# Antibody variants against a cyanobacterial PIN domain

The target was a PIN domain-containing protein from Cyanobacteriota.

Target sequence: MIGLDTNILVRYLTQDDEQQWQQAVALIKQNQPCFIANIVLCELVWVLKGGNYGFPKDEIINTLEAMLHSSAFEFENRSTVYQALKRYKQGSADFSDYLIGAIGHQGGCTQTVSFDRKLKNEKGFRCLE

Starting antibody Fv, numbered sequentially along each chain: VH: QVQLQESGPGLVKPSETLSLTCTVSGFPVSKYNLHWVRQAPGKGLEWLGVIKITLETVYNTPFTSRLTISVDTSKNQFSLKLSSVTAADTAVYYCARLLVIVLDHWGQGTLVTVSS VL: EIVLTQSPDFQSVTPKEKVTITCRASQSVLDVLHWYQQKPDQSPKLLIKHSSISASGIPSRFSGSGSGTDFTLTINSLEAEDAATYYCQQYVKGPLTFGQGTKLEIK

Here is the predicted structure of the unmutated complex.
């Protein structure tokens, strides 16, 4: 099983470069399932939201749902990614915040502490002033 | 709202150049791969080509010598030119946007008839 | 070129029936297979993406399944408004290709 870096996923999902897109598709087809680390997912979301692509939140959600649905990918922990995505759909904080919270919960944390006011009403988070 | 709208002449003479423009709103043309698809009357969908955010163009094999797809970022438009047309090029022409490996939004289509 | 073959080409169906349309790819398209609905005189509308994910606003009676080369679109309780032509589509390899279409007519 091979792991994928963020740039492989960007080429695969956006198809912005024909040659690199075809290389990414071939790689994934031959080596599936391919491993996706949590940090790669956070970087992917950041890249897709960024100025080069400018994906709105609903398109980020669509991207993550497609990846979670696909048998082509093996996640570091699929259940934590699923939980983070579910909360991201309903809340106003960044995807990475919900992933941090989900990972902490899986690791036995009773709460995650943050200064981010977007998390003040989120279950399992405690917002400091 | 994401919207695409095709425009151009509805009638083109054989051997001339078919020229269409897709006017886009709700997203910048510079950030999406943009496709042209056509449908001859009573027939299925036929992919013509794509212009990518890198400005690379990829055309379906039958059209490589006749097709040009271009983008005008200042007008938020992209265009199709198909040269040396025949009656076989009579079709409804659609522009469409690619997002997350899928054509998620399509224009309403415009009928182009190739006839003397 | 990846050829997509749909079955059936045409089907006349009764409202509330379960309808199944198949799409077979000449080579693997992973789960990157999309379904479009096209009503008469309208543009295609995205129905199912990535084999089984419903597009926004699509009624729950529509579902998709499959991966690799064999894919299915199911309409679980057909309604009169579902009279349309349905296309599968891939773009894991150029050229982008569509199935030949499946036309559903309602009695």

All structures and binding outcomes here are predictions, with no experimental measurements behind them.

## The VL loops CDR-L3 and CDR-L1

Step 1 changed G to S at VL position 94, in CDR-L3, and gave a better predicted binder. The glycine had only grazed target W21 and Q22, whereas serine formed a hydrogen bond with target E18. Elsewhere, VH N33 lost its hydrogen bond to the backbone of target Q15. A small hydroxyl suits a nearby carboxylate and may have helped in this particular background. The variant became the running best.

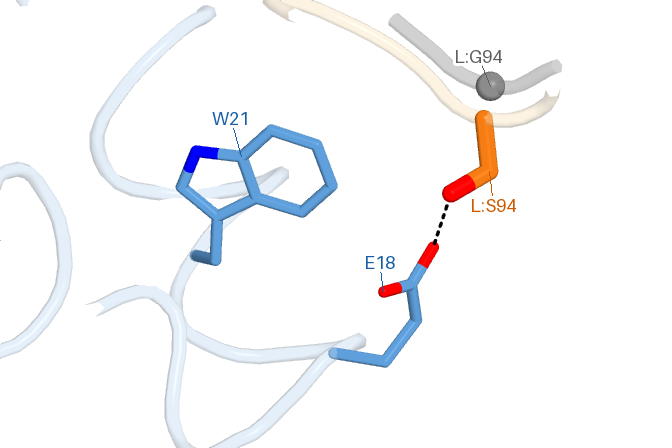
G to S at VL position 94, with the old residue gray, the new one orange, and target E18 and W21 blue. The close-ups each come from a single predicted structure, whose polar contacts are dashed; only those that persist from model to model count as bonds in the text.

Step 2, K to Y at VL position 93, was predicted to be neutral. Lysine had rested against target Q22, while tyrosine lay against target V25 and hydrogen-bonded to target K29. That residue also gained a bond from VL Q27 but lost one from the VL S28 backbone. The rearranged contacts were apparently worth about as much as the old ones, and the mutation was not kept.

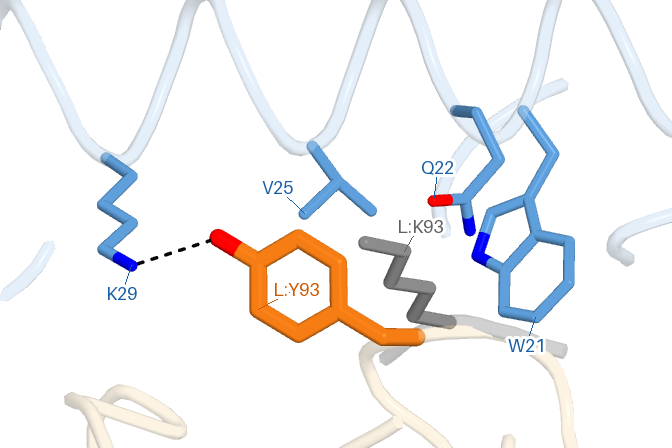
K to Y at VL position 93, beside target W21, Q22, V25 and K29.

In step 3, L to D at VL position 30, in CDR-L1, was predicted to be severely damaging. Leucine had packed against target Y12 and K29. Aspartate exchanged that packing for a hydrogen bond to target Q32. VH I101 also lost contact with target Y12, and VL D31 lost its bond to target S70, although VH N33 regained its bond to target Q15. The aromatic ring and the lysine's hydrocarbon stem probably made a poor setting for a short, charged side chain that is costly to strip of water. Leucine stayed.

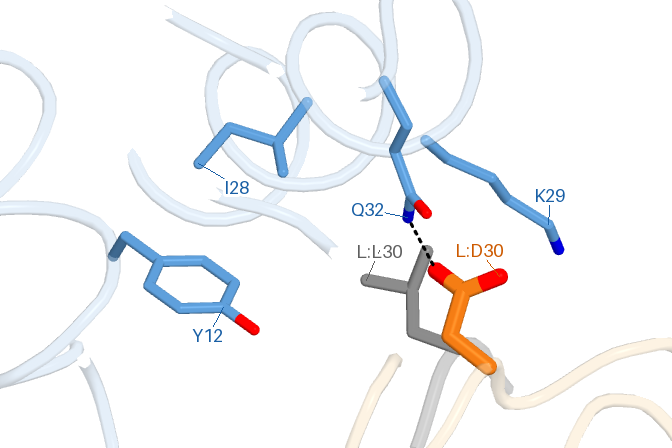
L to D at VL position 30, with target Y12, I28, K29 and Q32.

Step 4 changed V to M at VL position 92, in CDR-L3, and left predicted binding about the same. Both residues hydrogen-bonded to target Q22 through their backbone, an interaction that needs no particular side chain. The longer methionine also reached target Y12 and V25, but this extra packing brought no evident benefit, and valine was retained.

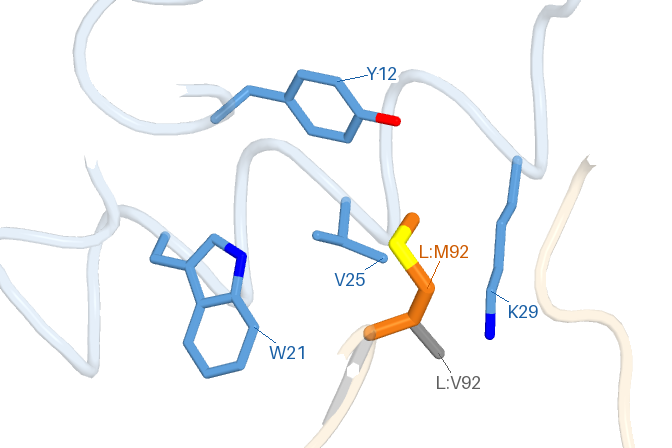
V to M at VL position 92, near target Y12, W21, V25 and K29.

## CDR-H1 and the VL framework

Step 5, Y to R at VH position 32, produced a design expected to be a stronger binder. Tyrosine at this CDR-H1 position had made only marginal contact with target P56. Arginine formed a salt bridge with target E59, lay against target F55 and hydrogen-bonded to the backbone of target Y53. VH N33 also recovered its bond to the backbone of target Q15. Arginine's long reach and positive, hydrogen-donating tip plausibly suited a patch offering an acid, a ring and an accessible backbone. The mutation joined VL S94 in the running best.

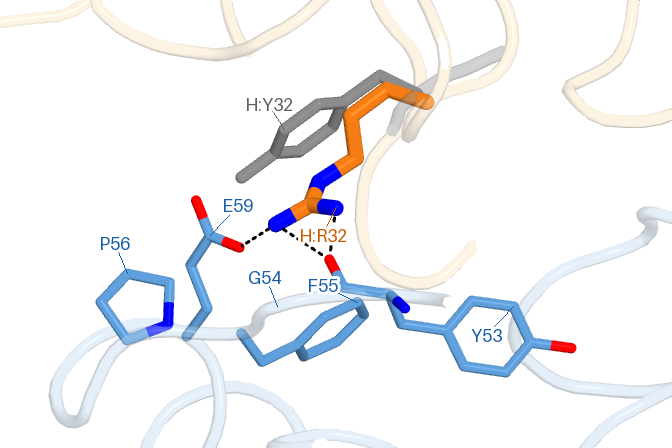
Y to R at VH position 32, with target Y53, G54, F55, P56 and E59.

Step 6 changed K to Q at VL framework position 49, which was predicted to be tolerated but no improvement. Lysine and glutamine each just brushed target N62, so the positive charge seemed to contribute little here. Contacts gained elsewhere, including VH K31 against target N52, did not shift the outcome, and the running best stood.

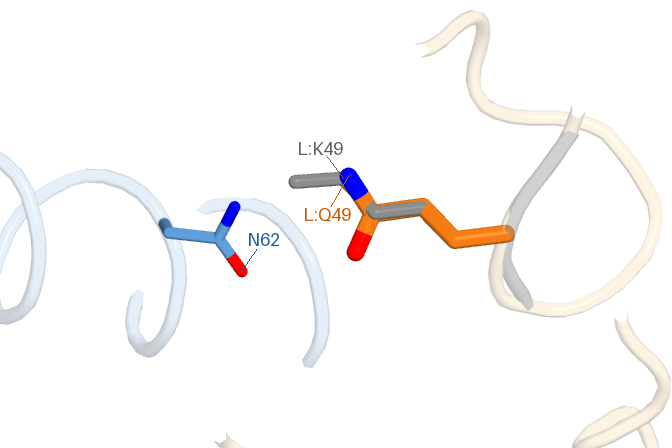
K to Q at VL position 49, next to target N62.

## CDR-H3 and CDR-L3

Step 7 combined I to Q at VH position 101 with Y to G at VL position 91, and the pair was predicted to be beneficial. In CDR-H3, isoleucine had packed against target Y12 and L13. Glutamine preserved that packing and added a hydrogen bond to the backbone of target Y12, while its own backbone bonded to that of target L13. In CDR-L3, removing the tyrosine ring gave up packing against target Q15 and W21, and the glycine backbone hydrogen-bonded to target Q15.

Glutamine may have satisfied backbone groups that isoleucine could not, and losing the ring may have let the loops settle differently. Neither mutation was tried alone, so the credit could not be divided. Both entered the running best.

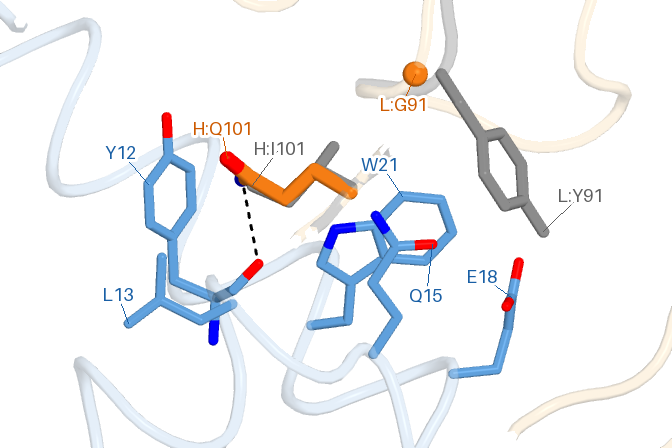
I to Q at VH position 101 and Y to G at VL position 91, with target Y12, L13, Q15, E18 and W21.

Step 8, G to N at VL position 91, gave an equally good predicted binder. Asparagine kept the backbone hydrogen bond to target Q15 and added another through its side chain. A new hydrogen bond often just replaces one to water, which might explain the lack of gain. Glycine was retained, though it did not appear essential.

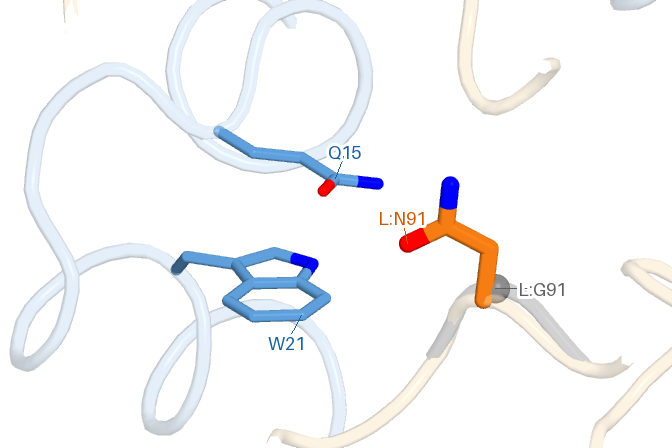
G to N at VL position 91, beside target Q15 and W21.

Step 9 paired G to N at VL position 91 with K to S at VL position 93, and the combination was predicted to be neutral. Asparagine again made both bonds to target Q15. At VL position 93, serine only skimmed target W21 and Q22, as lysine had in the running best. Together with step 2, this suggested a permissive position. Neither mutation was carried forward.

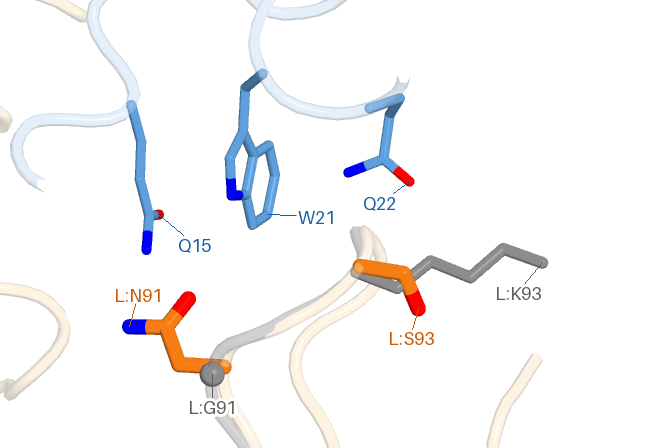
G to N at VL position 91 and K to S at VL position 93, with target Q15, W21 and Q22.

After step 10's mutation, I to E at VH position 53 in the neighbouring loop CDR-H2, the design was about as likely to bind, by the model. Isoleucine had rested against target D16 and Y53, while glutamate made only glancing contact with those residues and target T14. VH N33 also lost its bond to the backbone of target Q15. The contacts did not explain why these losses cost so little. Isoleucine stayed.

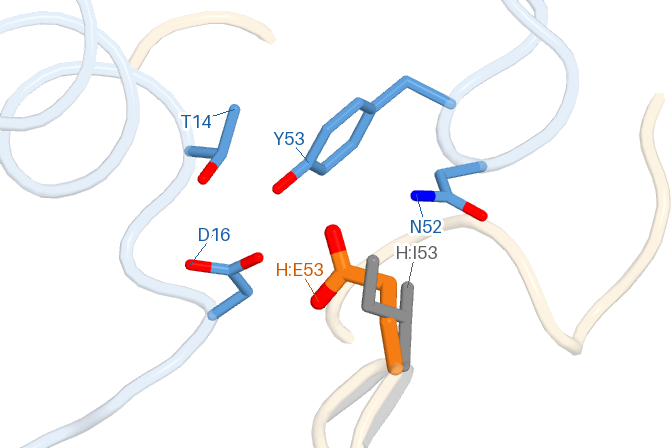
I to E at VH position 53, near target T14, D16, N52 and Y53.

Step 11 returned to CDR-L3 with V to L at VL position 92, and predicted binding was essentially unchanged. Like methionine, leucine maintained the backbone bond to target Q22 and added packing against target Y12 and V25. Two larger hydrophobic residues had now behaved alike, suggesting that valine was sufficient, and it remained.

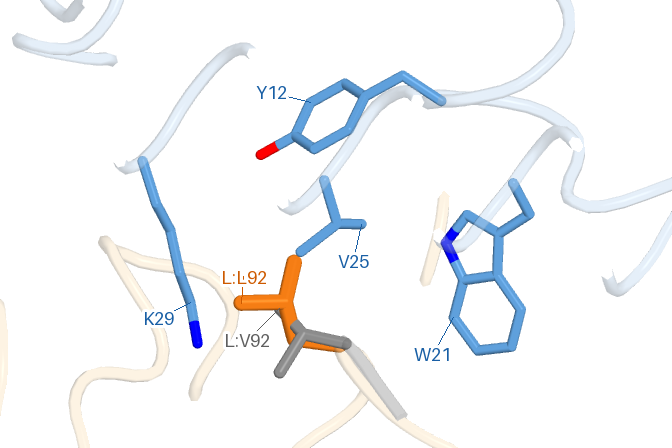
V to L at VL position 92, with target Y12, W21, V25 and K29.

## Polar contacts around target E18 and S70

Step 12 changed K to N at VH position 52, in CDR-H2, and was predicted to be neutral. Lysine had formed a salt bridge with target E18, bonded to the backbone of target Q15 and packed against target Q15, D16 and E18. Asparagine instead lay against target D16 and bonded to its backbone, while VH T54 lost those same two contacts. The salt bridge was perhaps worth less than it looked, since pairing charges also costs them hydration. The running best kept lysine.

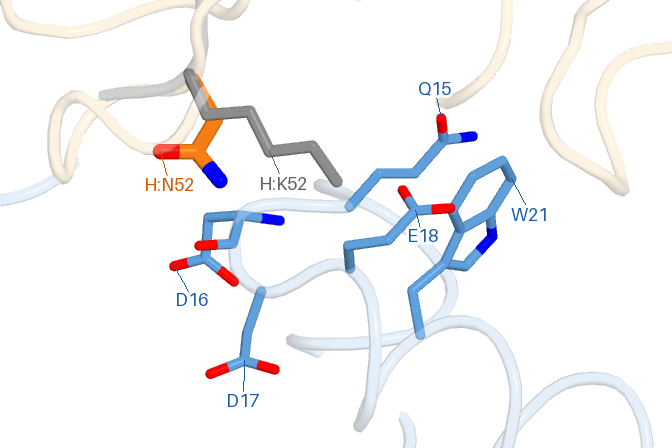
K to N at VH position 52, among target Q15, D16, D17, E18 and W21.

Step 13, S to G at VL position 94, reversed the first mutation and gave a design expected to bind about as well. The hydrogen bond to target E18 disappeared, leaving glycine in faint contact with target W21 and Q22. Serine's earlier advantage may have depended on its surroundings, which had since changed at three positions, but the contacts did not settle this. Serine was retained.

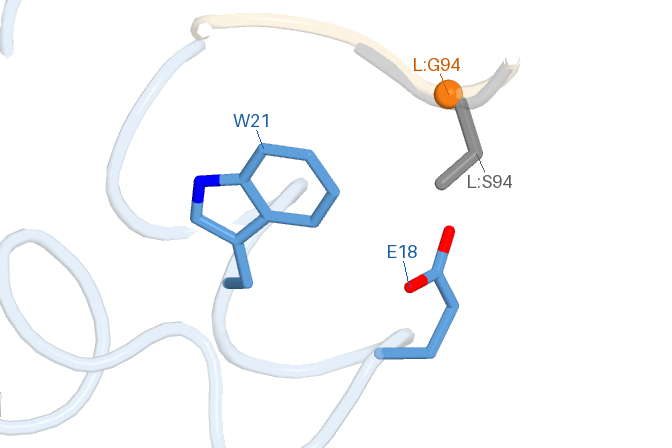
S to G at VL position 94, beside target E18 and W21.

In step 14, D to S at VL position 31, in CDR-L1, was predicted to be tolerated, without advantage. Aspartate had packed against target S70 and hydrogen-bonded to it, whereas the shorter serine hardly reached it. VL I53 gained contact with target E65. Either that compensated or the original bond mattered little, and the mutation was not adopted.

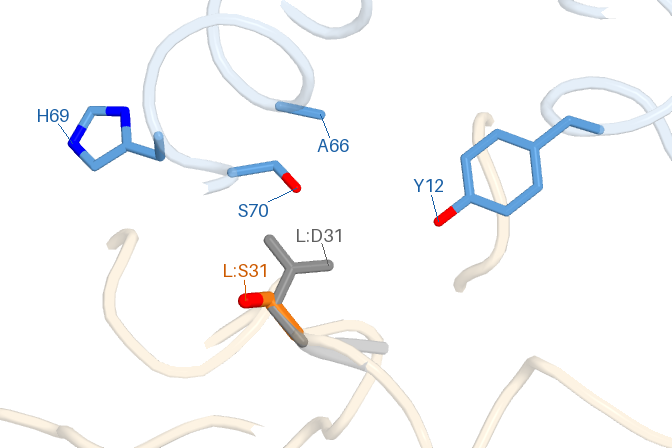
D to S at VL position 31, with target Y12, A66, H69 and S70.

## The whole interface

The overall best was the design from step 7, a far better predicted binder than the start, with a confidently modelled interface. It carried Y to R at VH position 32, I to Q at VH position 101, Y to G at VL position 91 and G to S at VL position 94.

Final sequence: VH: QVQLQESGPGLVKPSETLSLTCTVSGFPVSKRNLHWVRQAPGKGLEWLGVIKITLETVYNTPFTSRLTISVDTSKNQFSLKLSSVTAADTAVYYCARLLVQVLDHWGQGTLVTVSS VL: EIVLTQSPDFQSVTPKEKVTITCRASQSVLDVLHWYQQKPDQSPKLLIKHSSISASGIPSRFSGSGSGTDFTLTINSLEAEDAATYYCQQGVKSPLTFGQGTKLEIK

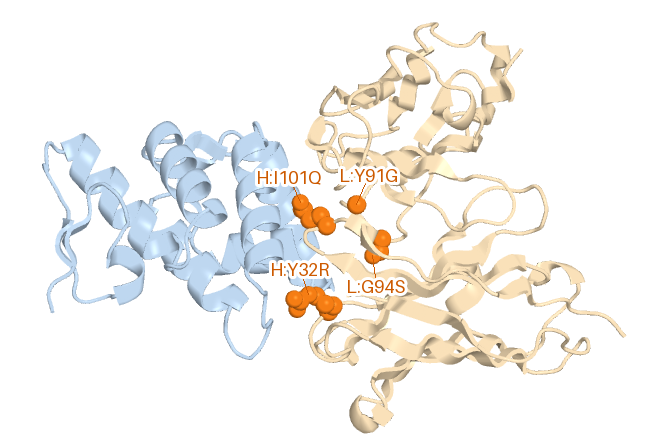
The final complex, with the target pale blue, the binder pale orange and side chains that differ from the start as orange spheres.

Against this target, the predictions favored a hydrophobic residue such as leucine at VL position 30, against target Y12, I28 and K29, and arginine at VH position 32, reaching target Y53, F55 and E59. They also favored glutamine at VH position 101, bonding to the target backbone at Y12 and L13, together with glycine or asparagine at VL position 91. VH N33 and T54 continued the backbone hydrogen bonding along target T14 to D16, though neither was mutated. Serine at VL position 94 helped early but was later dispensable.

Extra hydrophobic bulk at VL position 92 offered no predicted gain, and VL positions 31, 49 and 93 and VH positions 52 and 53 accepted the substitutions tried. The change the predictions clearly disfavored was trading the nonpolar packing at VL position 30 for a short acidic side chain.